The surface that the binder covers is a largely helical face of a DUF732 domain-containing protein from Mycobacterium, mixing small residues with exposed hydrophobic and polar side chains. The binder is a nanobody, numbered sequentially along its chain, as is the target. Every structure and change in binding described here comes from computation, not measurement.

Target sequence: MSYVSQPDAVHWGASACDELRNGADVPAVVSTLKNNGGFTTRDAGAIIGAATSELCPDQHQTAMQWAYGQTAS

Starting nanobody: QVQLVESGGGSVQAGGSLRLSCAASGVISSIDSMGWFRQAPGKQREFVAAIELVSGNTYYADSVKGRFTITRDNAKNTMYLQMDSLKPEDTAVYYCNAIPDVFSLGGDNYWGQGTQVTVSS

This is the structural model for those sequences.
């Protein structure tokens, strides 16, 4: 499918939600976004933030907890 | 744009309590969340607690859950950290923090000057 071959925030947000719901921790999801999606850490964080607000709100607390850990320095 | 002033630090015996305050001024409408971080000598700064300003949702590091409570007085733009059942390992400089967007990693954050908390055994 041609649109699956193009990176976009909706596709990668849905993928992130699937991984989180399947028990992946947030660092693993970040690694997938960086390695497979080509995103920077900053952009991976933004994708996870938007996805957990819009697509998988059940994962929002987990994502926030991780994001605060990244803010420490 | 945002200024933060901490107060309430001090020395206390193990098992005791302290309440930290953080008064915020400036462009508060641009801030998603406020929180507390701490740094003990020779260690990296670590997350302690945070509160989202619109939702009121709170978040805690595992090491402080059940002992620390973060609250906010919207009328005074002041955030509080109630610290109960204090342990010597809670000894650190505590920093108030304001974050425009938690998921903008590497983005602008605002930090206070820090307040020392010392817990003696």
């Amino acid at each position: 499918m041609s649109y699956v071959s193009q990176p976009d925030a909706v596709h990668w947000g849905a993928s992130a939600c699937d991984e989180l719901r399947n028990g992946a921790d947030v660092p693993a999801v970040v690694s997938t976004l960086k390695n497979n999606g080509g995103f920077t850490t900053r952009d991976a964080g933004a994708i996870i933030g938007a996805a957990t607000s819009e697509l998988c709100p059940d994962q929002h607390q987990t994502a926030m907890q991780w994001a605060y850990g990244q803010t420490a320095s | 744009q945002v200024q933060l002033v901490e107060s309430g630090g001090g020395s206390v015996q193990a098992g005791g309590s302290l309440r930290l305050s953080c008064a915020a001024s400036g462009v508060i409408s641009s801030i998603d969340s406020m929180g507390w971080f701490r740094q003990a000598p020779g260690k990296q700064r670590e997350f302690v607690a945070a509160i989202e300003l619109v939702s009121g949702n709170t978040y805690y590091a595992d090491s402080v859950k059940g002992r620390f409570t973060i609250t906010r007085d919207n009328a005074k733009n002041t955030m509080y950290l109630q610290m109960d059942s204090l342990k010597p390992e809670d000894t650190a400089v505590y920093y108030c923090n304001a974050i425009p967007d938690v998921f903008s990693l590497g983005g602008d954050n605002y930090w206070g000057q820090g307040t020392q908390v010392t817990v003696s055994s």

At the start, the nanobody's Ser33, Phe47, Ala50, Tyr59, Ile99 and Val102 surround target Tyr68, while its CDR3 loop lays Phe103 over target Gly45, Gly49, Ala63, Met64 and Ala67. Each variant is built on the running best and compared with it. Edits always refer to the nanobody.

Ile99Thr/Leu105Asp, both in CDR3, is predicted to be harmless, with no clear gain. Ile99 rests against target Tyr68 and Thr71, whereas threonine only grazes Thr71. Leu105 packs against target Trp66 and Gln70 and makes a backbone hydrogen bond to Arg42; aspartate exchanges these for a salt bridge with Arg42. The charge pair may offset the lost packing. The starting design remains the running best.

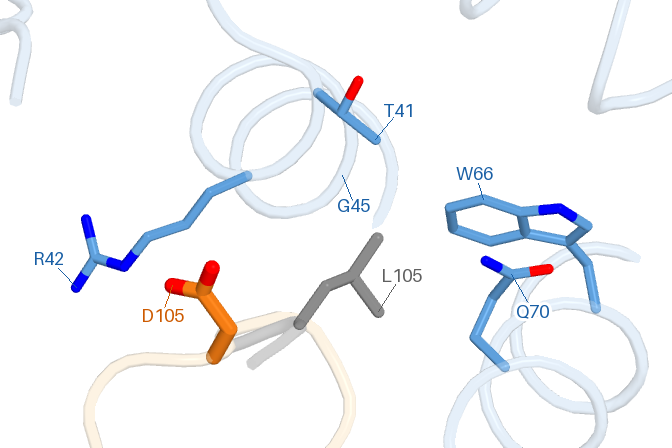
Leu105Asp near target Arg42, Trp66 and Gln70, with the old side chain gray, the new one orange and target residues blue. Each close-up shows one of several predicted models, with close polar atoms joined by dashes; the text follows the consensus of the predictions, so the two can differ.

Tyr59Arg/Asn97Asp/Gly107Arg is predicted to weaken binding. The variant has no reliable placement on the target, so its contacts cannot be read. Tyr59 in CDR2 covers target Gln61, Met64 and Tyr68, and flexible arginine may replace its ring poorly. Asn97 and Gly107 have little or no contact, but their new charges could also matter.

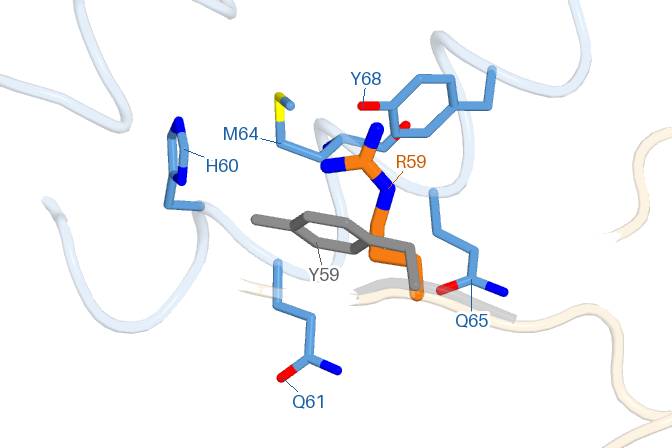
Tyr59Arg, laid onto the earlier pose, beside target Gln61, Met64 and Tyr68.

Asp101Tyr/Phe103Trp, in CDR3, gives a large predicted gain. Asp101 has no steady contact, whereas tyrosine lies against target Arg42 and hydrogen-bonds to its backbone. Trp103 keeps phenylalanine's packing on target Gly45 and Ala67, trades Gly49, Ala63 and Met64 for Ile48 and Trp66, and hydrogen-bonds to the Gly45 backbone. Glycine leaves a helix backbone exposed, which plausibly suits a broad ring with a hydrogen-bond donor. The credit cannot be divided, and both edits enter the running best.

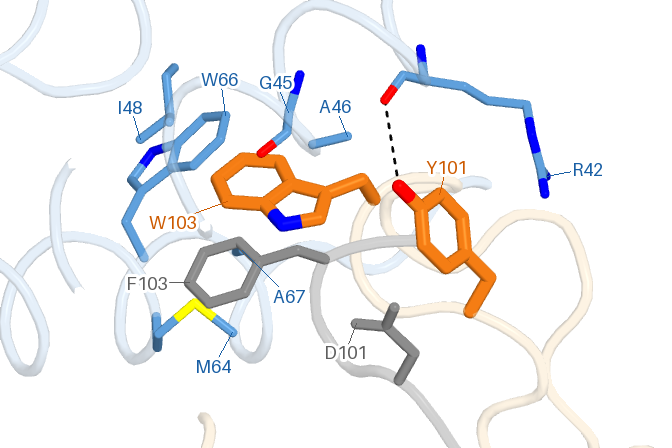
Phe103Trp and Asp101Tyr among target Arg42, Gly45, Ile48, Trp66 and Ala67.

Ile28Thr/Ala50Leu/Ile99Val is predicted to be helpful. Position 28 in CDR1 stays out of contact. In CDR2, Leu50 reaches target Met64 as well as the Tyr68 that alanine touches, and the smaller Val99 adds target Thr71 and Ala72 to its Tyr68 contact. The pose shifts: target Tyr68 loses nanobody Ser33 but gains packing from Phe37 and a backbone hydrogen bond with Gly35. Redistributing hydrophobic bulk may seat that tyrosine better. All three edits carry forward.

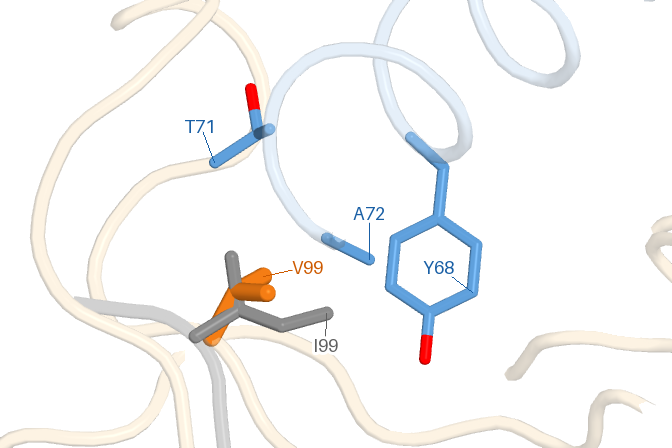
Ile99Val beside target Tyr68, Thr71 and Ala72.

Trp103Phe/Ser104Ile is predicted to be very harmful, and no dependable pose emerges. In the shifted running best, Trp103 spans target Gly45, Ile48, Gly49, Ala63, Met64 and Ala67, while Ser104 only skims Thr41, Arg42 and Thr71. A smaller ring may underfill that patch, or branched isoleucine may disturb the loop.

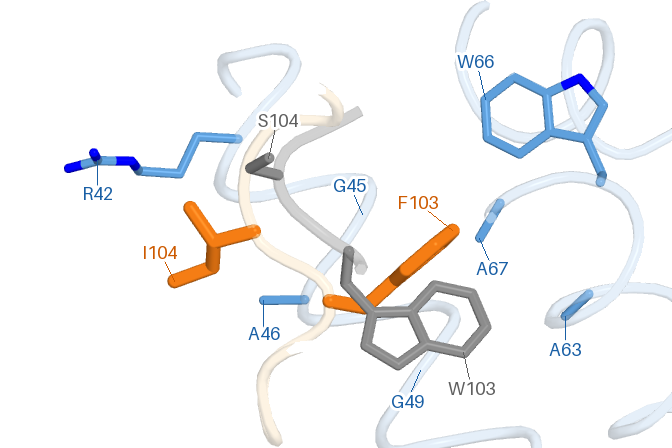
Trp103Phe and Ser104Ile near target Arg42, Gly45, Gly49 and Ala67.

Glu52Asp/Tyr59Leu/Gly106Tyr brings a large predicted loss. The shorter Asp52 in CDR2 nearly loses target Met64. Leu59 packs against target Gln61, Met64 and Gln65, but gives up tyrosine's packing and hydrogen bond with His60. Tyr106 in CDR3 makes only glancing contacts, as glycine does. Backbone hydrogen bonds from nanobody Tyr60 to target Gln65 and from nanobody Asn97 to target Tyr68 also disappear, suggesting wider loosening.

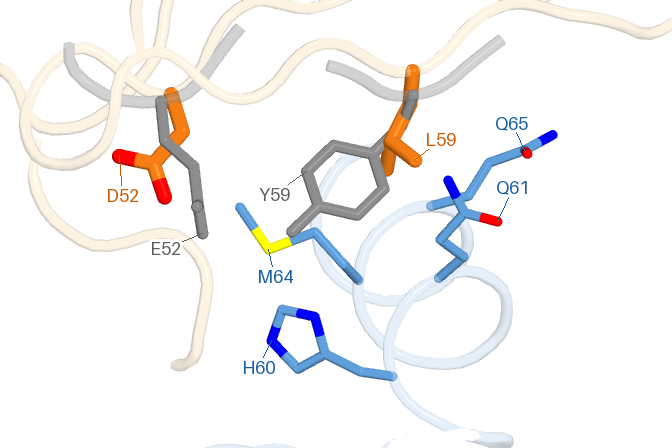
Tyr59Leu and Glu52Asp beside target His60, Gln61, Met64 and Gln65.

Leu50Ala/Trp103Phe/Ser104Asn is predicted to weaken binding greatly. Its placement is uncertain, but the reversions shrink side chains on two patches: Leu50 against target Met64 and Tyr68, and Trp103 around target Gly45 and Ala67. Lost hydrophobic coverage is a reasonable inference, though Asn104 may contribute.

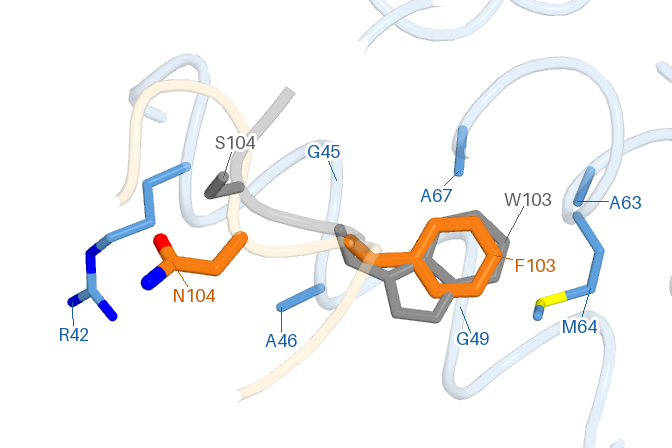
Trp103Phe and Ser104Asn near target Arg42, Gly45, Met64 and Ala67.

For Val99Trp/Leu105Tyr/Asn109Arg, the predicted loss is large, with no settled pose. Val99 fits against target Tyr68, Thr71 and Ala72. Leu105 now sits among target Val30, Thr41, Gly45, Trp66 and Ala67, and Asn109 hydrogen-bonds to the target's Thr71 backbone. Each edit enlarges a CDR3 residue already in contact, so crowding is plausible.

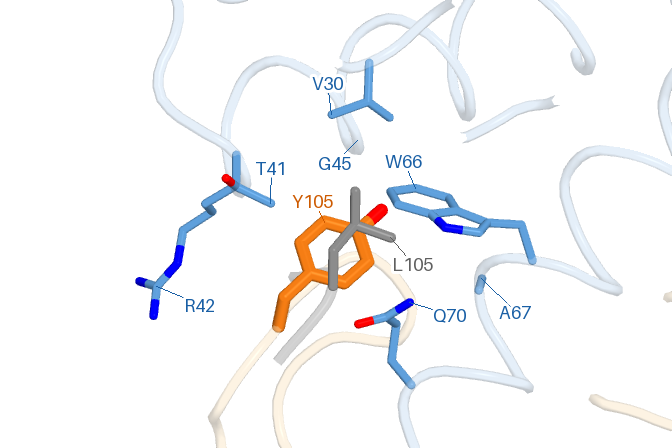
Leu105Tyr among target Val30, Thr41, Gly45, Trp66 and Ala67.

Tyr59Phe/Gly107Glu is predicted to be strongly harmful. Phenylalanine preserves packing on target His60, Gln61 and Met64 but, lacking a hydroxyl, loses the His60 hydrogen bond. Glu107 brushes target Arg42 without a salt bridge, where glycine brushes Thr71. Despite new packing elsewhere, nanobody Val102 and Leu105 lose their backbone hydrogen bonds to target Thr71. Either the missing hydroxyl or a rearranged CDR3 could be responsible.

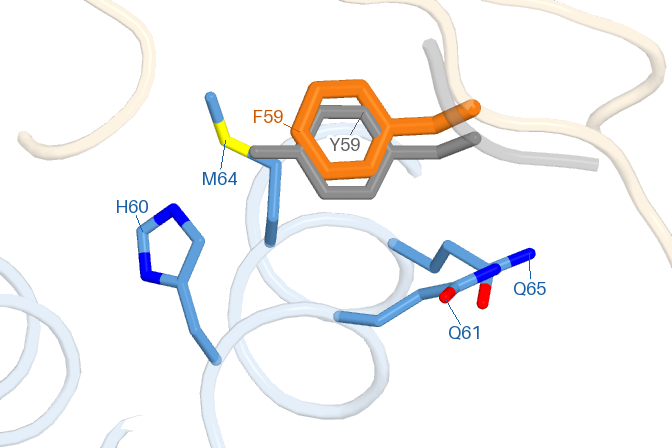
Tyr59Phe beside target His60, Gln61 and Met64.

Leu50Glu/Tyr101Gly produces a large predicted loss and no trustworthy pose. Glutamate puts a charge where leucine meets target Met64 and Tyr68, and burying it would be costly. Glycine removes the ring lying against target Arg42 and may also make CDR3 floppier.

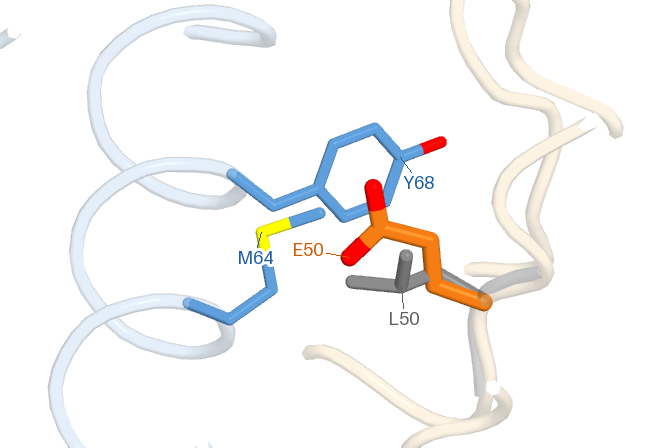
Leu50Glu, laid onto the earlier pose, beside target Met64 and Tyr68.

Ser33Tyr/Gly35Trp, in CDR1, is predicted to weaken binding sharply. The variant cannot be placed with confidence. Ser33 has no steady contact by now, but Gly35 approaches target Tyr68 closely enough for a backbone hydrogen bond. Large rings here probably take space that the target tyrosine needs.

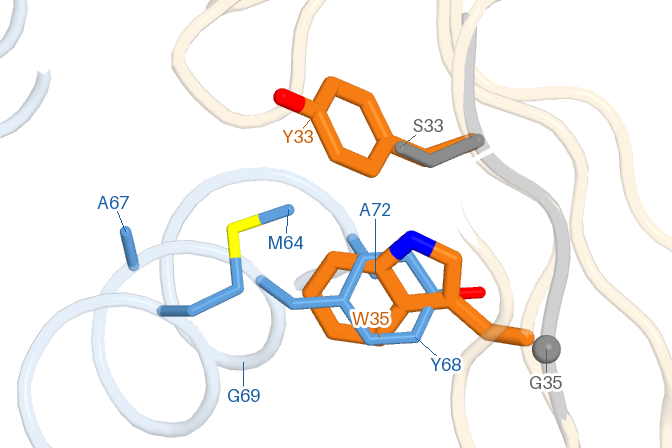
Ser33Tyr and Gly35Trp, laid onto the earlier pose, near target Met64, Tyr68 and Ala72.

With Glu52Met/Asn97Lys/Gly106Tyr comes a large predicted loss, and the pose is unresolved. Asn97, at the base of CDR3, now packs against target Tyr68 and hydrogen-bonds to it. Long, charged lysine is unlikely to reproduce the fit of that compact amide. The effects of Met52, replacing a contact with target Met64, and of the bulky Tyr106 cannot be separated from it.

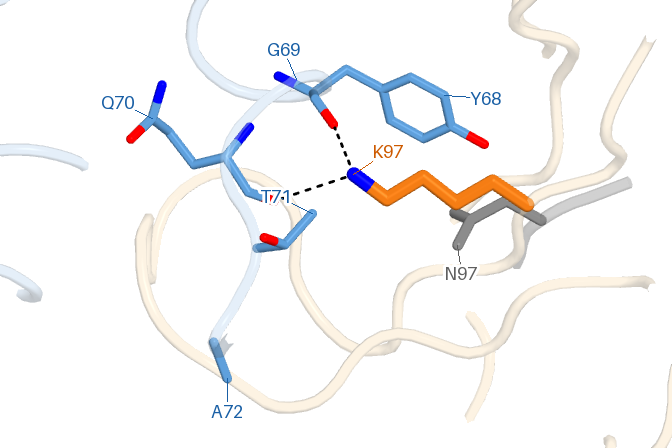
Asn97Lys near target Tyr68, Thr71 and Ala72.

Asn97Ser/Gly107Asp is predicted to be very harmful. Serine is polar but apparently too short, retaining none of asparagine's contacts with target Tyr68. Asp107 loses glycine's faint touch on target Thr71, and packing on target Gly69, Met64 and Gln61 thins elsewhere. This suggests that Asn97 helps anchor the pose, although replacing a loop glycine may also cost something.

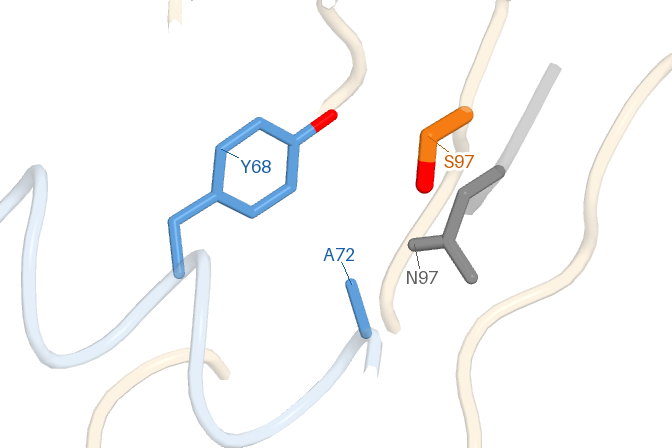
Asn97Ser beside target Tyr68 and Ala72.

Tyr59Ser/Tyr101Phe/Ser104Glu yields a large predicted loss, without a credible pose. Ser59 removes the ring covering target His60, Gln61 and Met64, perhaps the most damaging change. Phe101 keeps a ring that could meet target Arg42, and Glu104 adds a negative charge near it, but evidently no stable arrangement results.

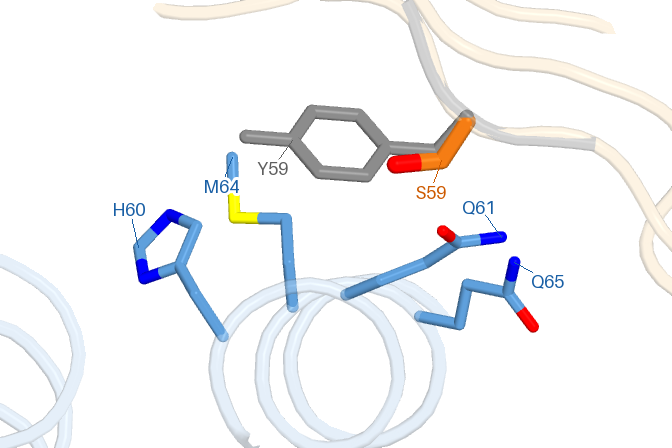
Tyr59Ser, laid onto the earlier pose, beside target His60, Gln61 and Met64.

Val99Ala/Ser104Ala is predicted to weaken binding severely, leaving the placement in doubt. Alanine at 99 may leave a gap beside target Tyr68, Thr71 and Ala72. Ser104 has only light contacts, yet every variant replacing it so far fares badly. It may help shape CDR3, though it is never edited alone.

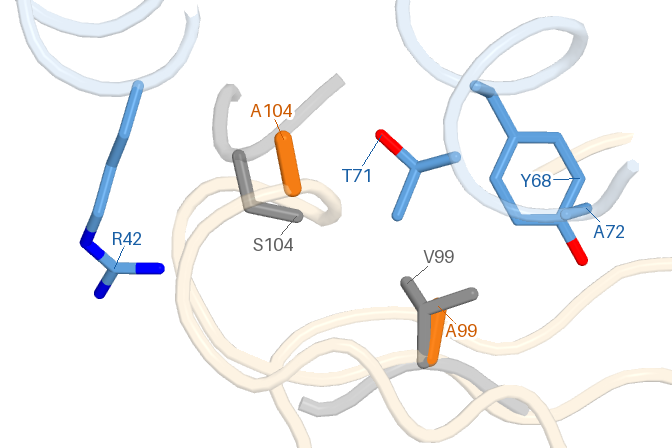
Ser104Ala and Val99Ala, laid onto the earlier pose, near target Arg42, Tyr68, Thr71 and Ala72.

Tyr59Lys/Leu105Phe is predicted to be highly harmful, and no firm pose is found. Lysine lacks the flat ring that tyrosine presents to target His60 and Met64. Phenylalanine keeps position 105 hydrophobic, but a rigid ring may not fit leucine's niche among target Val30, Thr41 and Trp66.

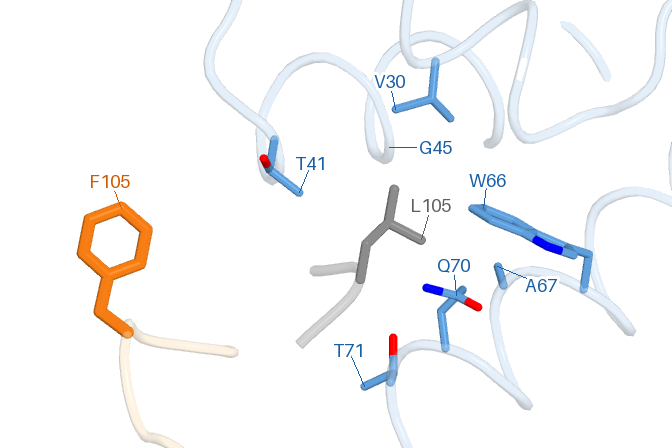
Leu105Phe, laid onto the earlier pose, among target Val30, Thr41, Trp66 and Ala67.

Ser33Ala/Val54Ile is predicted to strengthen binding. Neither position, in CDR1 and CDR2 respectively, has a steady target contact before or after. Elsewhere, nanobody Trp103 gains target His60 and Leu105 gains target Gln70, while Val99 loses target Ala72. The edited residues' contacts do not explain the result, which may reflect indirect loop adjustment. Both edits join the running best.

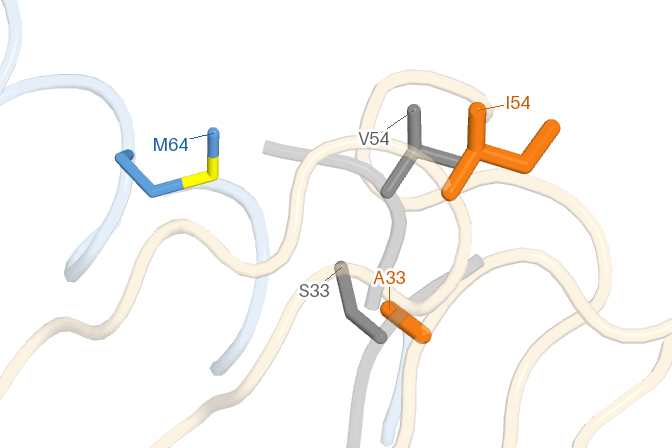
Ser33Ala and Val54Ile, shown with target Met64.

Val102Ile/Gly106Leu, in CDR3, results in a large predicted loss. Isoleucine keeps valine's packing on target Met64, Ala67 and Tyr68 but loses the backbone hydrogen bond to Thr71. Leu106 reaches target Thr41, which glycine does not, yet nanobody Trp103 loses target Ile48 and His60, and Ser104 loses target Arg42. The added bulk seems to displace the loop.

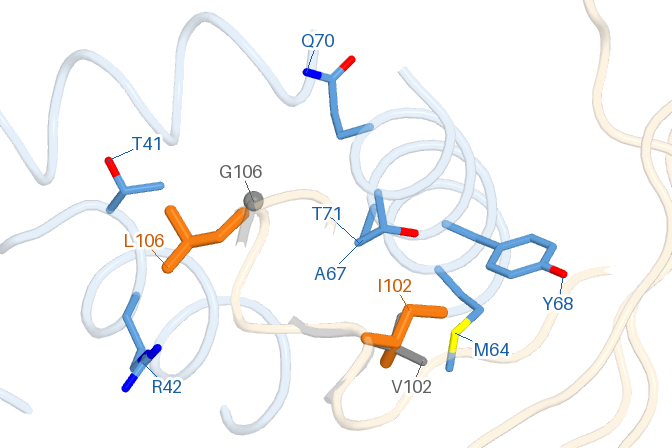
Val102Ile and Gly106Leu near target Thr41, Met64, Tyr68 and Thr71.

Gly35Leu/Ser104Leu/Asn109Thr is predicted to weaken binding greatly, with no convincing pose. Leucine at 35 may crowd target Tyr68, as inferred for tryptophan. Leu104 enlarges a residue now resting against target Arg42, and threonine may not reach the target's Thr71 backbone as Asn109 does.

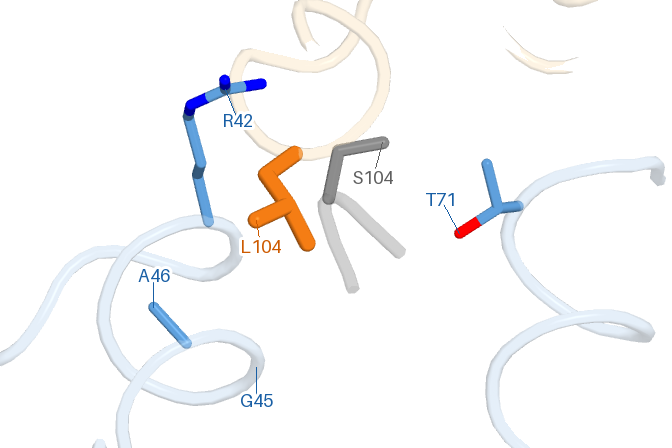
Ser104Leu, laid onto the earlier pose, near target Arg42, Gly45 and Thr71.

The best design overall carries Ile28Thr/Ser33Ala/Ala50Leu/Val54Ile/Ile99Val/Asp101Tyr/Phe103Trp. Its modelled interface is confident, and its predicted gain over the start is large.

Final nanobody: QVQLVESGGGSVQAGGSLRLSCAASGVTSSIDAMGWFRQAPGKQREFVALIELISGNTYYADSVKGRFTITRDNAKNTMYLQMDSLKPEDTAVYYCNAVPYVWSLGGDNYWGQGTQVTVSS

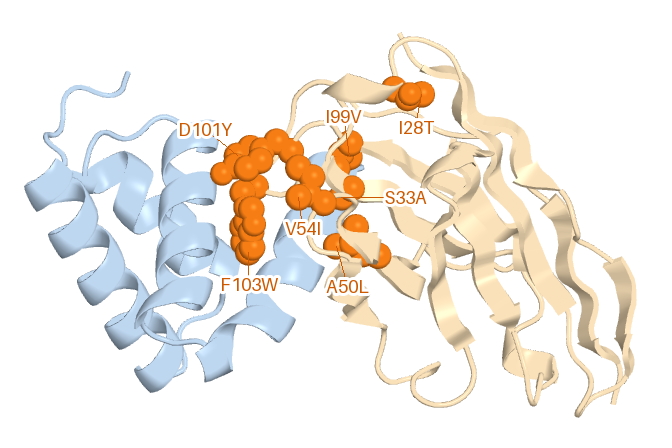
The whole final complex, with the target pale blue, the binder pale orange and side chains that differ from the start as orange spheres.

The predictions favor a binder that encloses target Tyr68 with closely fitted residues: glycine at 35, a hydrogen-bonding asparagine at 97, leucine at 50, valines at 99 and 102, and the framework rings Phe37 and Phe47. Along the neighboring target surface they favor tryptophan at 103 over Gly45, Gly49 and Ala67, tyrosine at 101 against Arg42, tyrosine at 59 against His60 and Met64, and leucine at 105 beside Trp66. Hydrogen bonds from nanobody Val102, Leu105 and Asn109 to target Thr71 appear to secure CDR3.

Because the edits come in groups, these preferences remain inferences. They argue against adding bulk at nanobody positions 35, 102 and 105, burying charge beside target Tyr68, shrinking the main hydrophobic contacts, and replacing Ser104, Gly106 or Gly107, which touch the target lightly but may preserve the shape of the loop.